The starting design is a 67-residue minibinder that lies across a loop-rich face of its target, a SiaC family regulatory phosphoprotein domain-containing protein from Bacteroidota. All structures and binding changes here are computed predictions, not observations.

Target sequence: MNPLIINSGEDTPTIYLDNRKGKMEFSGSSMPENASRYYRPVIEWLNQYVQNPKEETEFVFRMKLLNTSSSKIFYDIFKIINKLGENCKNKVRVLWYYSYYDDEIREQGHDYKGSVNVPFELVLIDTE

Starting design: RKRPPLLPEFEELKRRFPRYSRENQREAVNSLVRRFERAYEKQPGLFRPEDFEALATLLRIRARLFA

Co-folded model of the target and the binder:
């Protein structure tokens, strides 16, 4: 399978899924009108990746805004991430970045953390 | 001192706003209002008059969207 690289649109995030390095990143704002349709290729790609993953996989989320439909699809994404981590040979972790002034992104990350059993770290962006 | 990038986010929201659905408009405005308010609560000394002007504009937009 090949990497999936989706450049940001006006209302959609940058998505970088690299199965050769086990590195996955979502960044920016997600405001698609039909989130199920927009994320379908991402969900399909991740389901394929779970079948033959790298020994170590890291997911990084640098989100600025998730509309309600996107936030619901993100639970489906985290369900797949959790399934990946059910095999103890798969070392899976999640890094969820948030800014000190963005309590909504922080709370969303906290909710997603509660939905999985993989290492999941909420990372404050502001360093000073 | 680091100022949060809220004014650039406000300008970007204004540019994209007319193309959003009504529901996305509500969500985007609410989210940005909350970020302004939390940034002020945490670091009030970093706010300038233009930050308060942006927040006031957002609050007026929100009032109309949720009326």
């Amino acid at each position: 399978m090949n990497p999936l690289i989706i450049n940001s649109g006006e209302d959609t995030p940058t998505i970088y899924l690299d199965n050769r390095k086990g590195k996955m990143e979502f960044s920016g704002s997600s405001m698609p009108e039909n989130a199920s349709r927009y994320y379908r290729p991402v969900i399909e790609w991740l389901n394929q990746y779970v079948q033959n993953p790298k020994e170590e996989t890291e997911f990084v989320f640098r989100m600025k805004l998730l509309n309600t439909s996107s936030s619901k699809i993100f639970y489906d994404i985290f369900k797949i991430i959790n399934k990946l981590g059910e095999n103890c040979k798969n070392k899976v972790r999640v890094l969820w970045y948030y800014s000190y002034y963005d309590d909504e992104i922080r709370e969303q990350g906290h909710d997603y953390k509660g939905s999985v059993n993989v290492p999941f770290e909420l990372v404050l962006i502001d360093t000073e | 001192r680091k100022r949060p990038p809220l004014l650039p986010e406000f300008e970007e929201l204004k540019r994209r706003f007319p193309r959003y659905s009504r529901e996305n408009q509500r969500e985007a405005v609410n989210s940005l209002v909350r970020r302004f308010e939390r940034a002020y609560e945490k670091q009030p000394g970093l706010f300038r008059p233009e930050d308060f002007e942006a927040l006031a504009t957002l609050l007026r937009i929100r009032a109309r969207l949720f009326a």

The binder's second helix supplies much of the interface. Its Asn24 and Glu27 hydrogen-bond to target Met31, Asn67 and Thr68, while its Arg34, Arg35 and Arg38 pair with target Glu104, Asp102 and Asp103. Binder Pro4, Pro5 and Leu6 gather around target Tyr101, and the first helix reaches target Glu10. Every mutation below is in the binder.

Would ordering p.Leu32Tyr with p.Arg35Lys give me a better binder? Leu32 has no steady partner, while Arg35 hydrogen-bonds to the backbone of target Lys64, rests on Tyr101 and pairs with Asp102.

Yes, a better binder is predicted, and it becomes the baseline. Lys35 keeps the arginine's contacts, Tyr32 reaches target Leu65, and binder Ser31 gains a hydrogen bond to target Glu104. Added hydrophobic contact may help, though neither mutation can be credited alone.

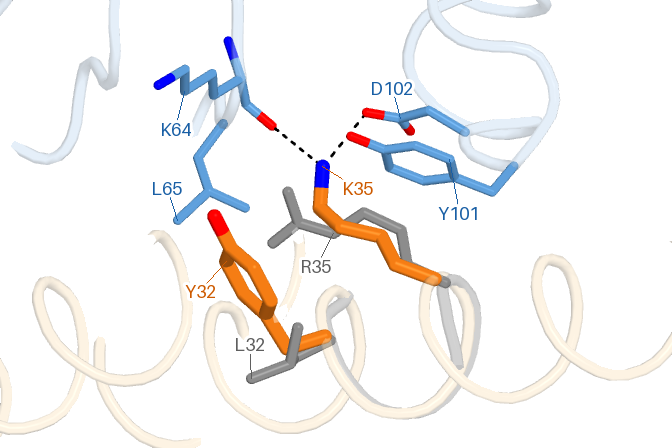
p.Arg35Lys and p.Leu32Tyr beside target Lys64, Leu65, Tyr101 and Asp102, with old side chains gray, new ones orange and target residues blue. In every panel, a dashed line is a polar contact in that particular model; the text follows the consensus of the predictions, so the two can differ.

What happens to binding if we go with p.Ser31Val and p.Tyr32Phe? Ser31 hydrogen-bonds to target Glu104, and Tyr32 lies against target Leu65.

Predicted binding gets weaker, so the baseline stays. Val31 touches target Leu65 but cannot make serine's bond, and Phe32 has no lasting contact. The branched valine may crowd this spot.

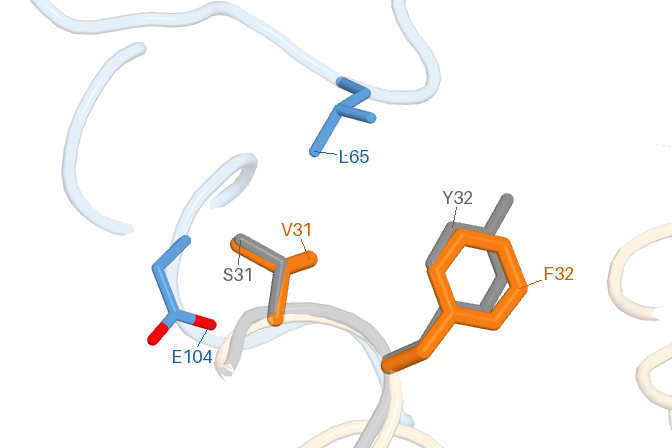
p.Ser31Val and p.Tyr32Phe near target Leu65 and Glu104.

Is it true that p.Leu6Asn with p.Asn24Val would impair recognition? Leu6 rests on target Tyr101, and Asn24 hydrogen-bonds to target Glu33, Asn67 and the Met31 backbone.

True, modelled recognition is severely impaired, and the pair is dropped. Asn6 still meets target Tyr101, but Val24 only leans on target Met31. The pose shifts, and binder Glu27 loses its bonds to target Thr68. Asparagine's amide, which both donates and accepts hydrogen bonds, probably helps position the helix.

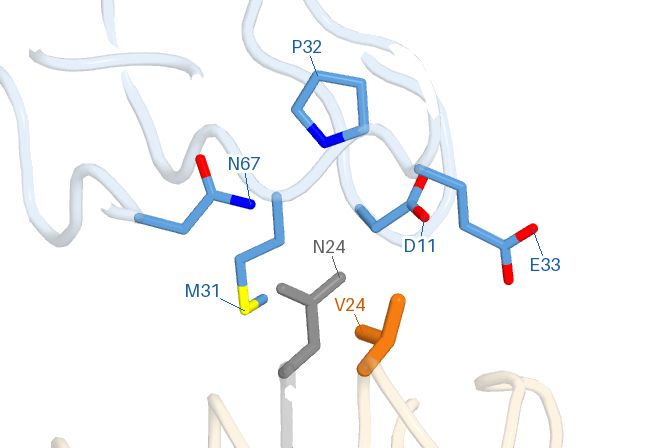
p.Asn24Val among target Met31, Pro32, Glu33 and Asn67.

Would p.Asn24His with p.Gln43Trp give me a better binder? Asn24 holds that same network, while Gln43 touches and hydrogen-bonds to target Tyr100.

No, a far worse binder is predicted, and the baseline stands. Trp43 lies against target Tyr100 and Tyr101. His24 keeps the bond to the target's Met31 backbone but not those to Glu33 and Asn67, and binder Glu27 again loses its bonds to target Thr68. A ring seems a poor substitute for the amide.

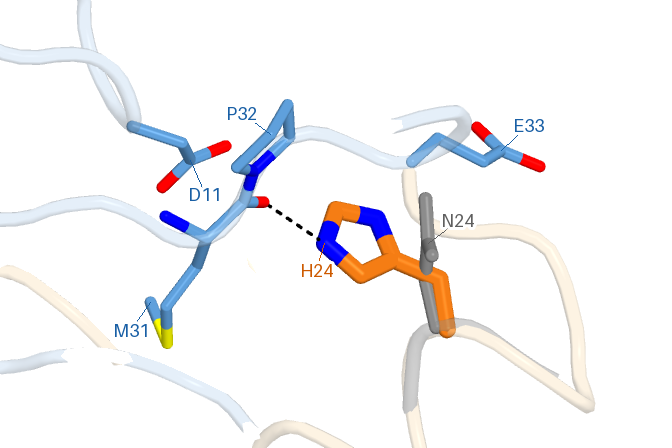
p.Asn24His near target Met31, Pro32 and Glu33, with the old binder laid onto the new pose.

What happens to binding with p.Arg1Leu and p.Arg16Lys? Arg1 grazes target Glu128, and Arg16 rests against target Glu10.

Nothing really; predicted binding is roughly unchanged, and neither is kept. Both replacements make much the same contacts as before, which may explain the tolerance, although binder Gln43 loses its hydrogen bond to target Tyr100.

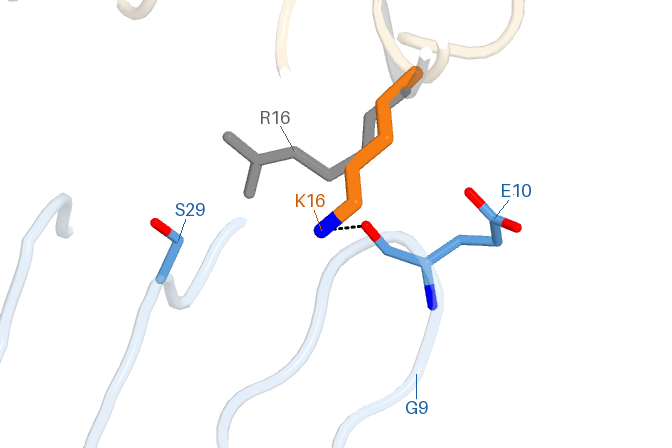
p.Arg16Lys beside target Gly9, Glu10 and Ser29.

Combining p.Glu9Lys and p.Ala28Leu would impair recognition: true? Glu9 lies against target Lys64 and hydrogen-bonds to Tyr101, while Ala28 only brushes target Met31 and Leu65.

True, predicted recognition suffers greatly, so both are set aside. Lys9 finds no steady partner, Leu28 adds little contact, and binder Asn24 loses its bond to target Glu33. Putting a positive charge beside target Lys64 is a plausible cause, though this step does not isolate it.

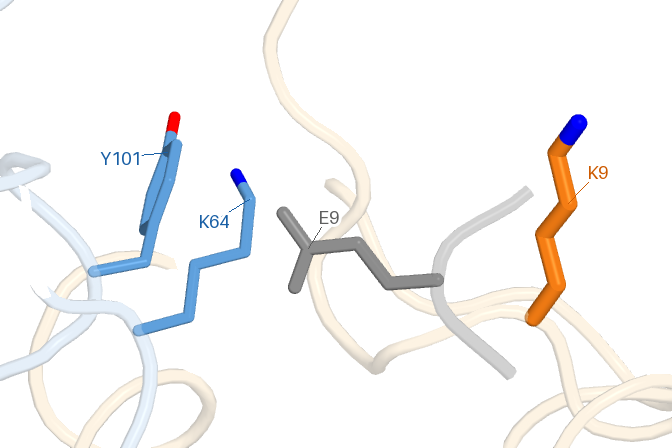
p.Glu9Lys near target Lys64 and Tyr101.

Would ordering p.Leu6Ile with p.Glu9Asp improve on what I have? Both original residues contact target Tyr101, and Glu9 also meets target Lys64.

No, the computed result is a worse binder, and the baseline holds. Ile6 still touches target Tyr101, but binder Pro4 and Arg38 lose that ring. Asp9 stays by target Lys64 without the bond to Tyr101. Shape and reach appear to matter even when charge is preserved.

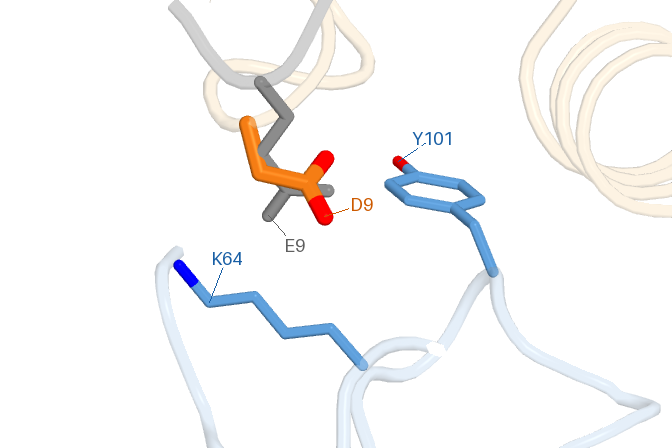
p.Glu9Asp beside target Lys64 and Tyr101.

What happens if we go with p.Glu9Gln and p.Asn24Glu? Glu9 spans target Lys64 and Tyr101, and Asn24 links target Met31, Glu33 and Asn67.

Binding is predicted to get much weaker, and the pair is discarded. The variant cannot be placed reliably on the target, so its contacts are unknown. On chemical grounds, Glu24 could repel target Glu33, while Gln9 gives up a charge that complements target Lys64.

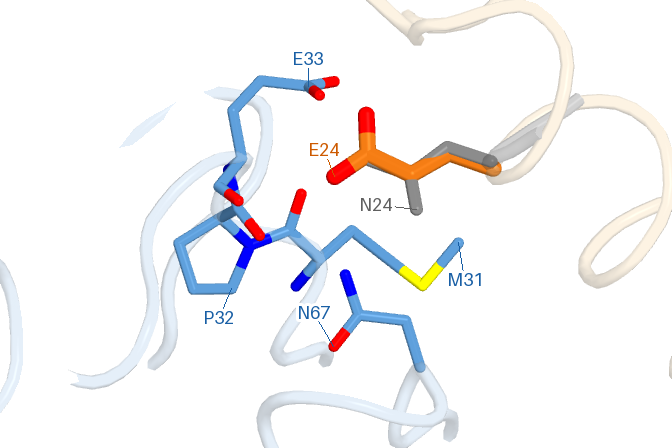
p.Asn24Glu near target Met31, Glu33 and Asn67, with the variant laid onto the earlier design's pose.

Is it true that p.Tyr20Glu with p.Ser31Leu would impair recognition? Tyr20 covers target Asp11 and Met31, and Ser31 bonds to target Glu104.

True, the predicted loss is large, and neither carries forward. Glu20 sits close to target Asp11 and Glu33, whose like charges probably repel it. Leu31 trades the hydrogen bond for contact with target Leu65, which binder Tyr32 no longer touches.

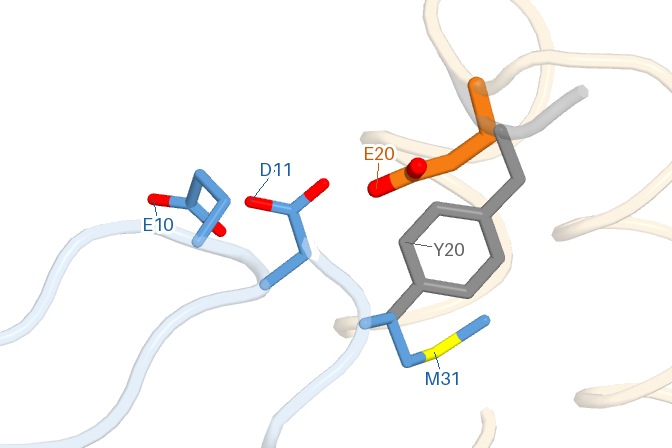
p.Tyr20Glu beside target Glu10, Asp11 and Met31.

Would p.Arg34Lys with p.Arg38Lys give me a better binder? Arg34 forms a salt bridge with target Glu104, and Arg38 forms one with target Asp103 while resting on Tyr101.

Yes, the prediction is a better binder, which becomes the baseline. Both salt bridges survive, Lys38 still meets target Tyr101, and Lys34 now also nestles against target Glu104. The smaller lysines may fit this acidic stretch more neatly, though the contacts change too little to say.

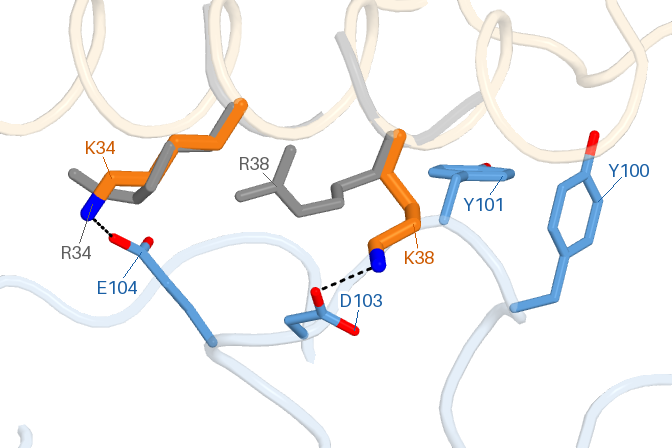
p.Arg38Lys and p.Arg34Lys facing target Tyr101, Asp103 and Glu104.

What happens to binding with p.Lys38Glu and p.Lys42Arg? Lys38 pairs with target Asp103 and touches Tyr101, while Lys42 lies on target Tyr100.

It gets far weaker in the model, so the baseline stays. Arg42 adds a hydrogen bond to the backbone of target Tyr100, but Glu38 loses the salt bridge. Facing an acidic patch with another acid is the likely cost.

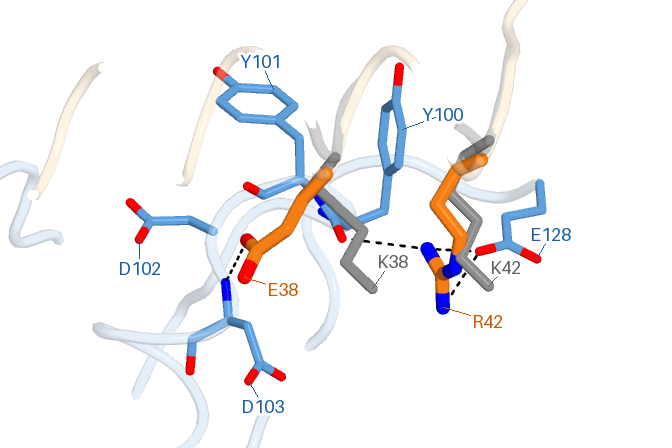
p.Lys38Glu and p.Lys42Arg near target Tyr100, Tyr101, Asp102 and Asp103.

Together, p.Arg19Tyr and p.Ser31Ile would impair recognition: true? Arg19 makes a salt bridge with target Glu10, and Ser31 bonds to target Glu104.

True, recognition is predicted to decline, and both are dropped. Tyr19 has no stable partner, although binder Arg15 and Arg16 take up pairing with target Glu10. Ile31 meets target Leu65 without serine's bond. As with valine and leucine, extra bulk here may be the trouble.

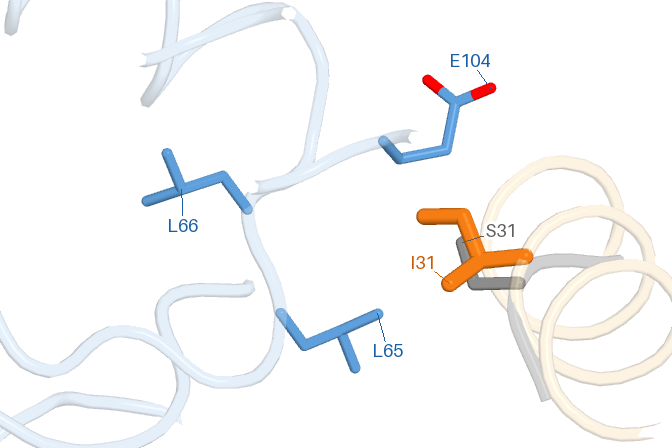
p.Ser31Ile beside target Leu65, Leu66 and Glu104.

Would ordering p.Arg19Asn with p.Ser31Ala give me a better binder? The same links to target Glu10 and Glu104 are involved.

No, an equivalent binder is predicted, and the baseline is retained. Asn19 makes no steady contact, and Ala31 only skims target Leu65 and Glu104. Both polar links therefore look dispensable, suggesting that size explains the earlier results at binder position 31 better than the missing bond does.

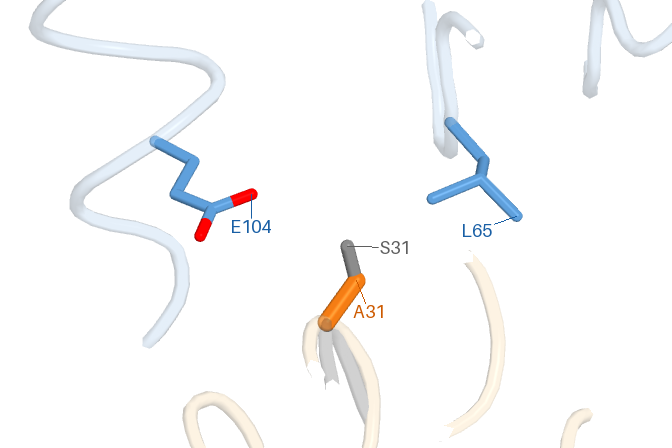
p.Ser31Ala near target Leu65 and Glu104.

What happens if we go with p.Tyr20Phe and p.Ala28Leu? Tyr20 rests on target Asp11 and Met31, while Ala28 scarcely reaches target Met31 and Leu65.

Predicted binding is roughly unchanged, and neither is adopted. Phe20 keeps tyrosine's contacts, so the hydroxyl seems unnecessary. Leu28 settles against target Met31, while binder Tyr32 loses target Leu65. This tolerance of Leu28 points toward Lys9 as the problem in their earlier pairing.

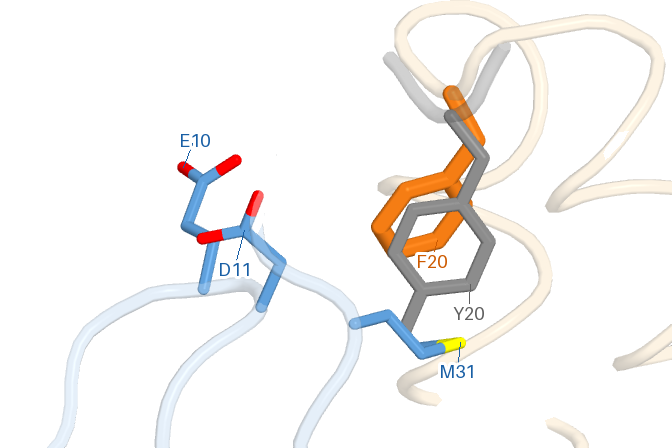
p.Tyr20Phe beside target Glu10, Asp11 and Met31.

Is it true that p.Lys2Arg with p.Glu9Lys would impair recognition? Lys2 grazes target Thr127, and Glu9 lies against target Lys64.

True, computed recognition falls sharply, leaving the baseline in place. Arg2 only brushes the target's tail, and Lys9 hydrogen-bonds to target Tyr101. That bond apparently cannot make up for reversing the charge beside target Lys64.

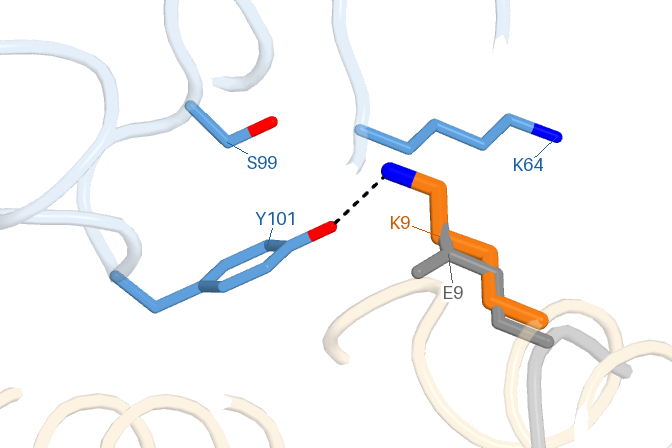
p.Glu9Lys among target Lys64, Ser99 and Tyr101.

Would p.Asn24His with p.Tyr32Val improve on my current binder? Asn24 bonds to target Met31, Glu33 and Asn67, and Tyr32 touches target Leu65.

No, a much worse binder is expected, and the pair is left behind. His24 touches target Met31 without any of those bonds, and Val32 has no steady contact. Binder Ser21 and Glu27 also lose hydrogen bonding, again suggesting that the surrounding polar network depends on asparagine.

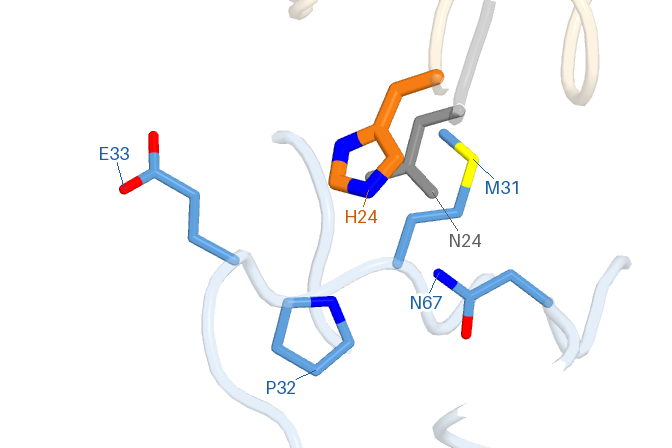
p.Asn24His among target Met31, Pro32, Glu33 and Asn67.

What happens to binding with p.Arg16Val and p.Tyr32Phe? Arg16 leans on target Glu10, and Tyr32 on target Leu65.

Nothing much changes in the prediction, so the baseline stays. Both replacements preserve those contacts, implying that neither the charge nor the hydroxyl is essential. Val31 now looks the likelier cause of the earlier loss involving Phe32.

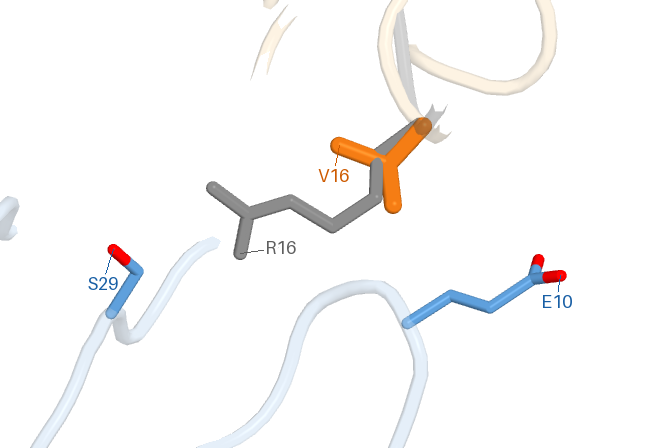
p.Arg16Val near target Glu10 and Ser29.

Making p.Arg16Phe and p.Tyr20Met would impair recognition: true? Arg16 touches target Glu10, and Tyr20 covers target Asp11 and Met31.

Not true; recognition is predicted to improve, and this becomes the baseline. Phe16 lies against target Glu10, and Met20 against target Met31. Elsewhere, binder Glu9 gains a salt bridge with target Lys64, and binder Ala28 and Ser31 close onto target Met31 and Leu65. The nonpolar pair may let the binder seat more snugly, though their contributions cannot be separated.

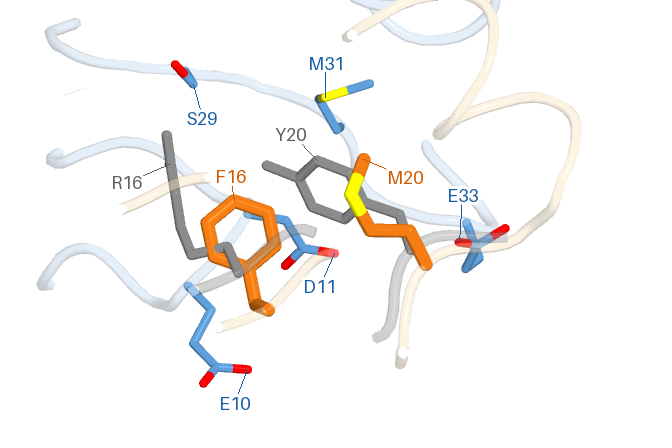
p.Arg16Phe and p.Tyr20Met beside target Glu10, Asp11 and Met31.

That step yields the best design overall, predicted to bind far better than the start and modelled with a confident interface. It carries p.Arg16Phe, p.Tyr20Met, p.Leu32Tyr, p.Arg34Lys, p.Arg35Lys and p.Arg38Lys.

Final design: RKRPPLLPEFEELKRFFPRMSRENQREAVNSYVKKFEKAYEKQPGLFRPEDFEALATLLRIRARLFA

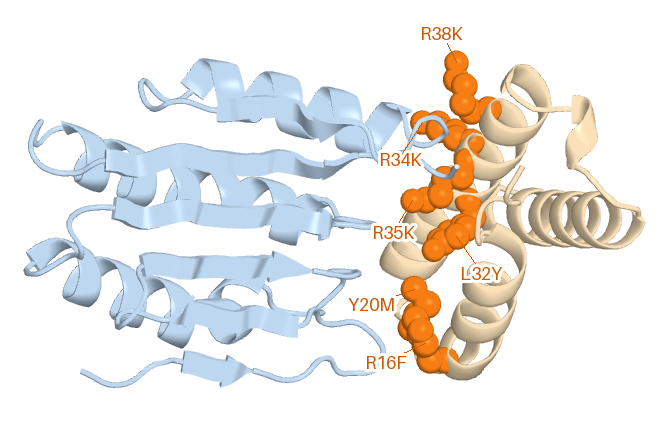
The whole final complex, with the target pale blue, the binder pale orange and side chains that differ from the start as orange spheres.

What, then, does this target want from a binder?

The predictions favor asparagine at binder position 24, bonding to target Met31, Glu33 and Asn67, and glutamate at position 9, beside target Lys64. Every variant that replaces either fares worse, although always with a second mutation present. They also favor positive side chains, here lysines, at binder positions 34, 35 and 38, opposite target Glu104, Asp102 and Asp103. Binder Glu27 on target Thr68, and Pro4, Pro5 and Leu6 around target Tyr101, support these anchors in the model.

Around them, the predictions favor nonpolar contact: phenylalanine at binder position 16 together with methionine at 20, and an aromatic ring at 32 near target Leu65. Binder position 31 does best small, as serine or alanine, while the charges at 16 and 19 look optional. They argue against bulky or branched residues at 31, acids at 20, 24 or 38, and a shortened or positive side chain at 9.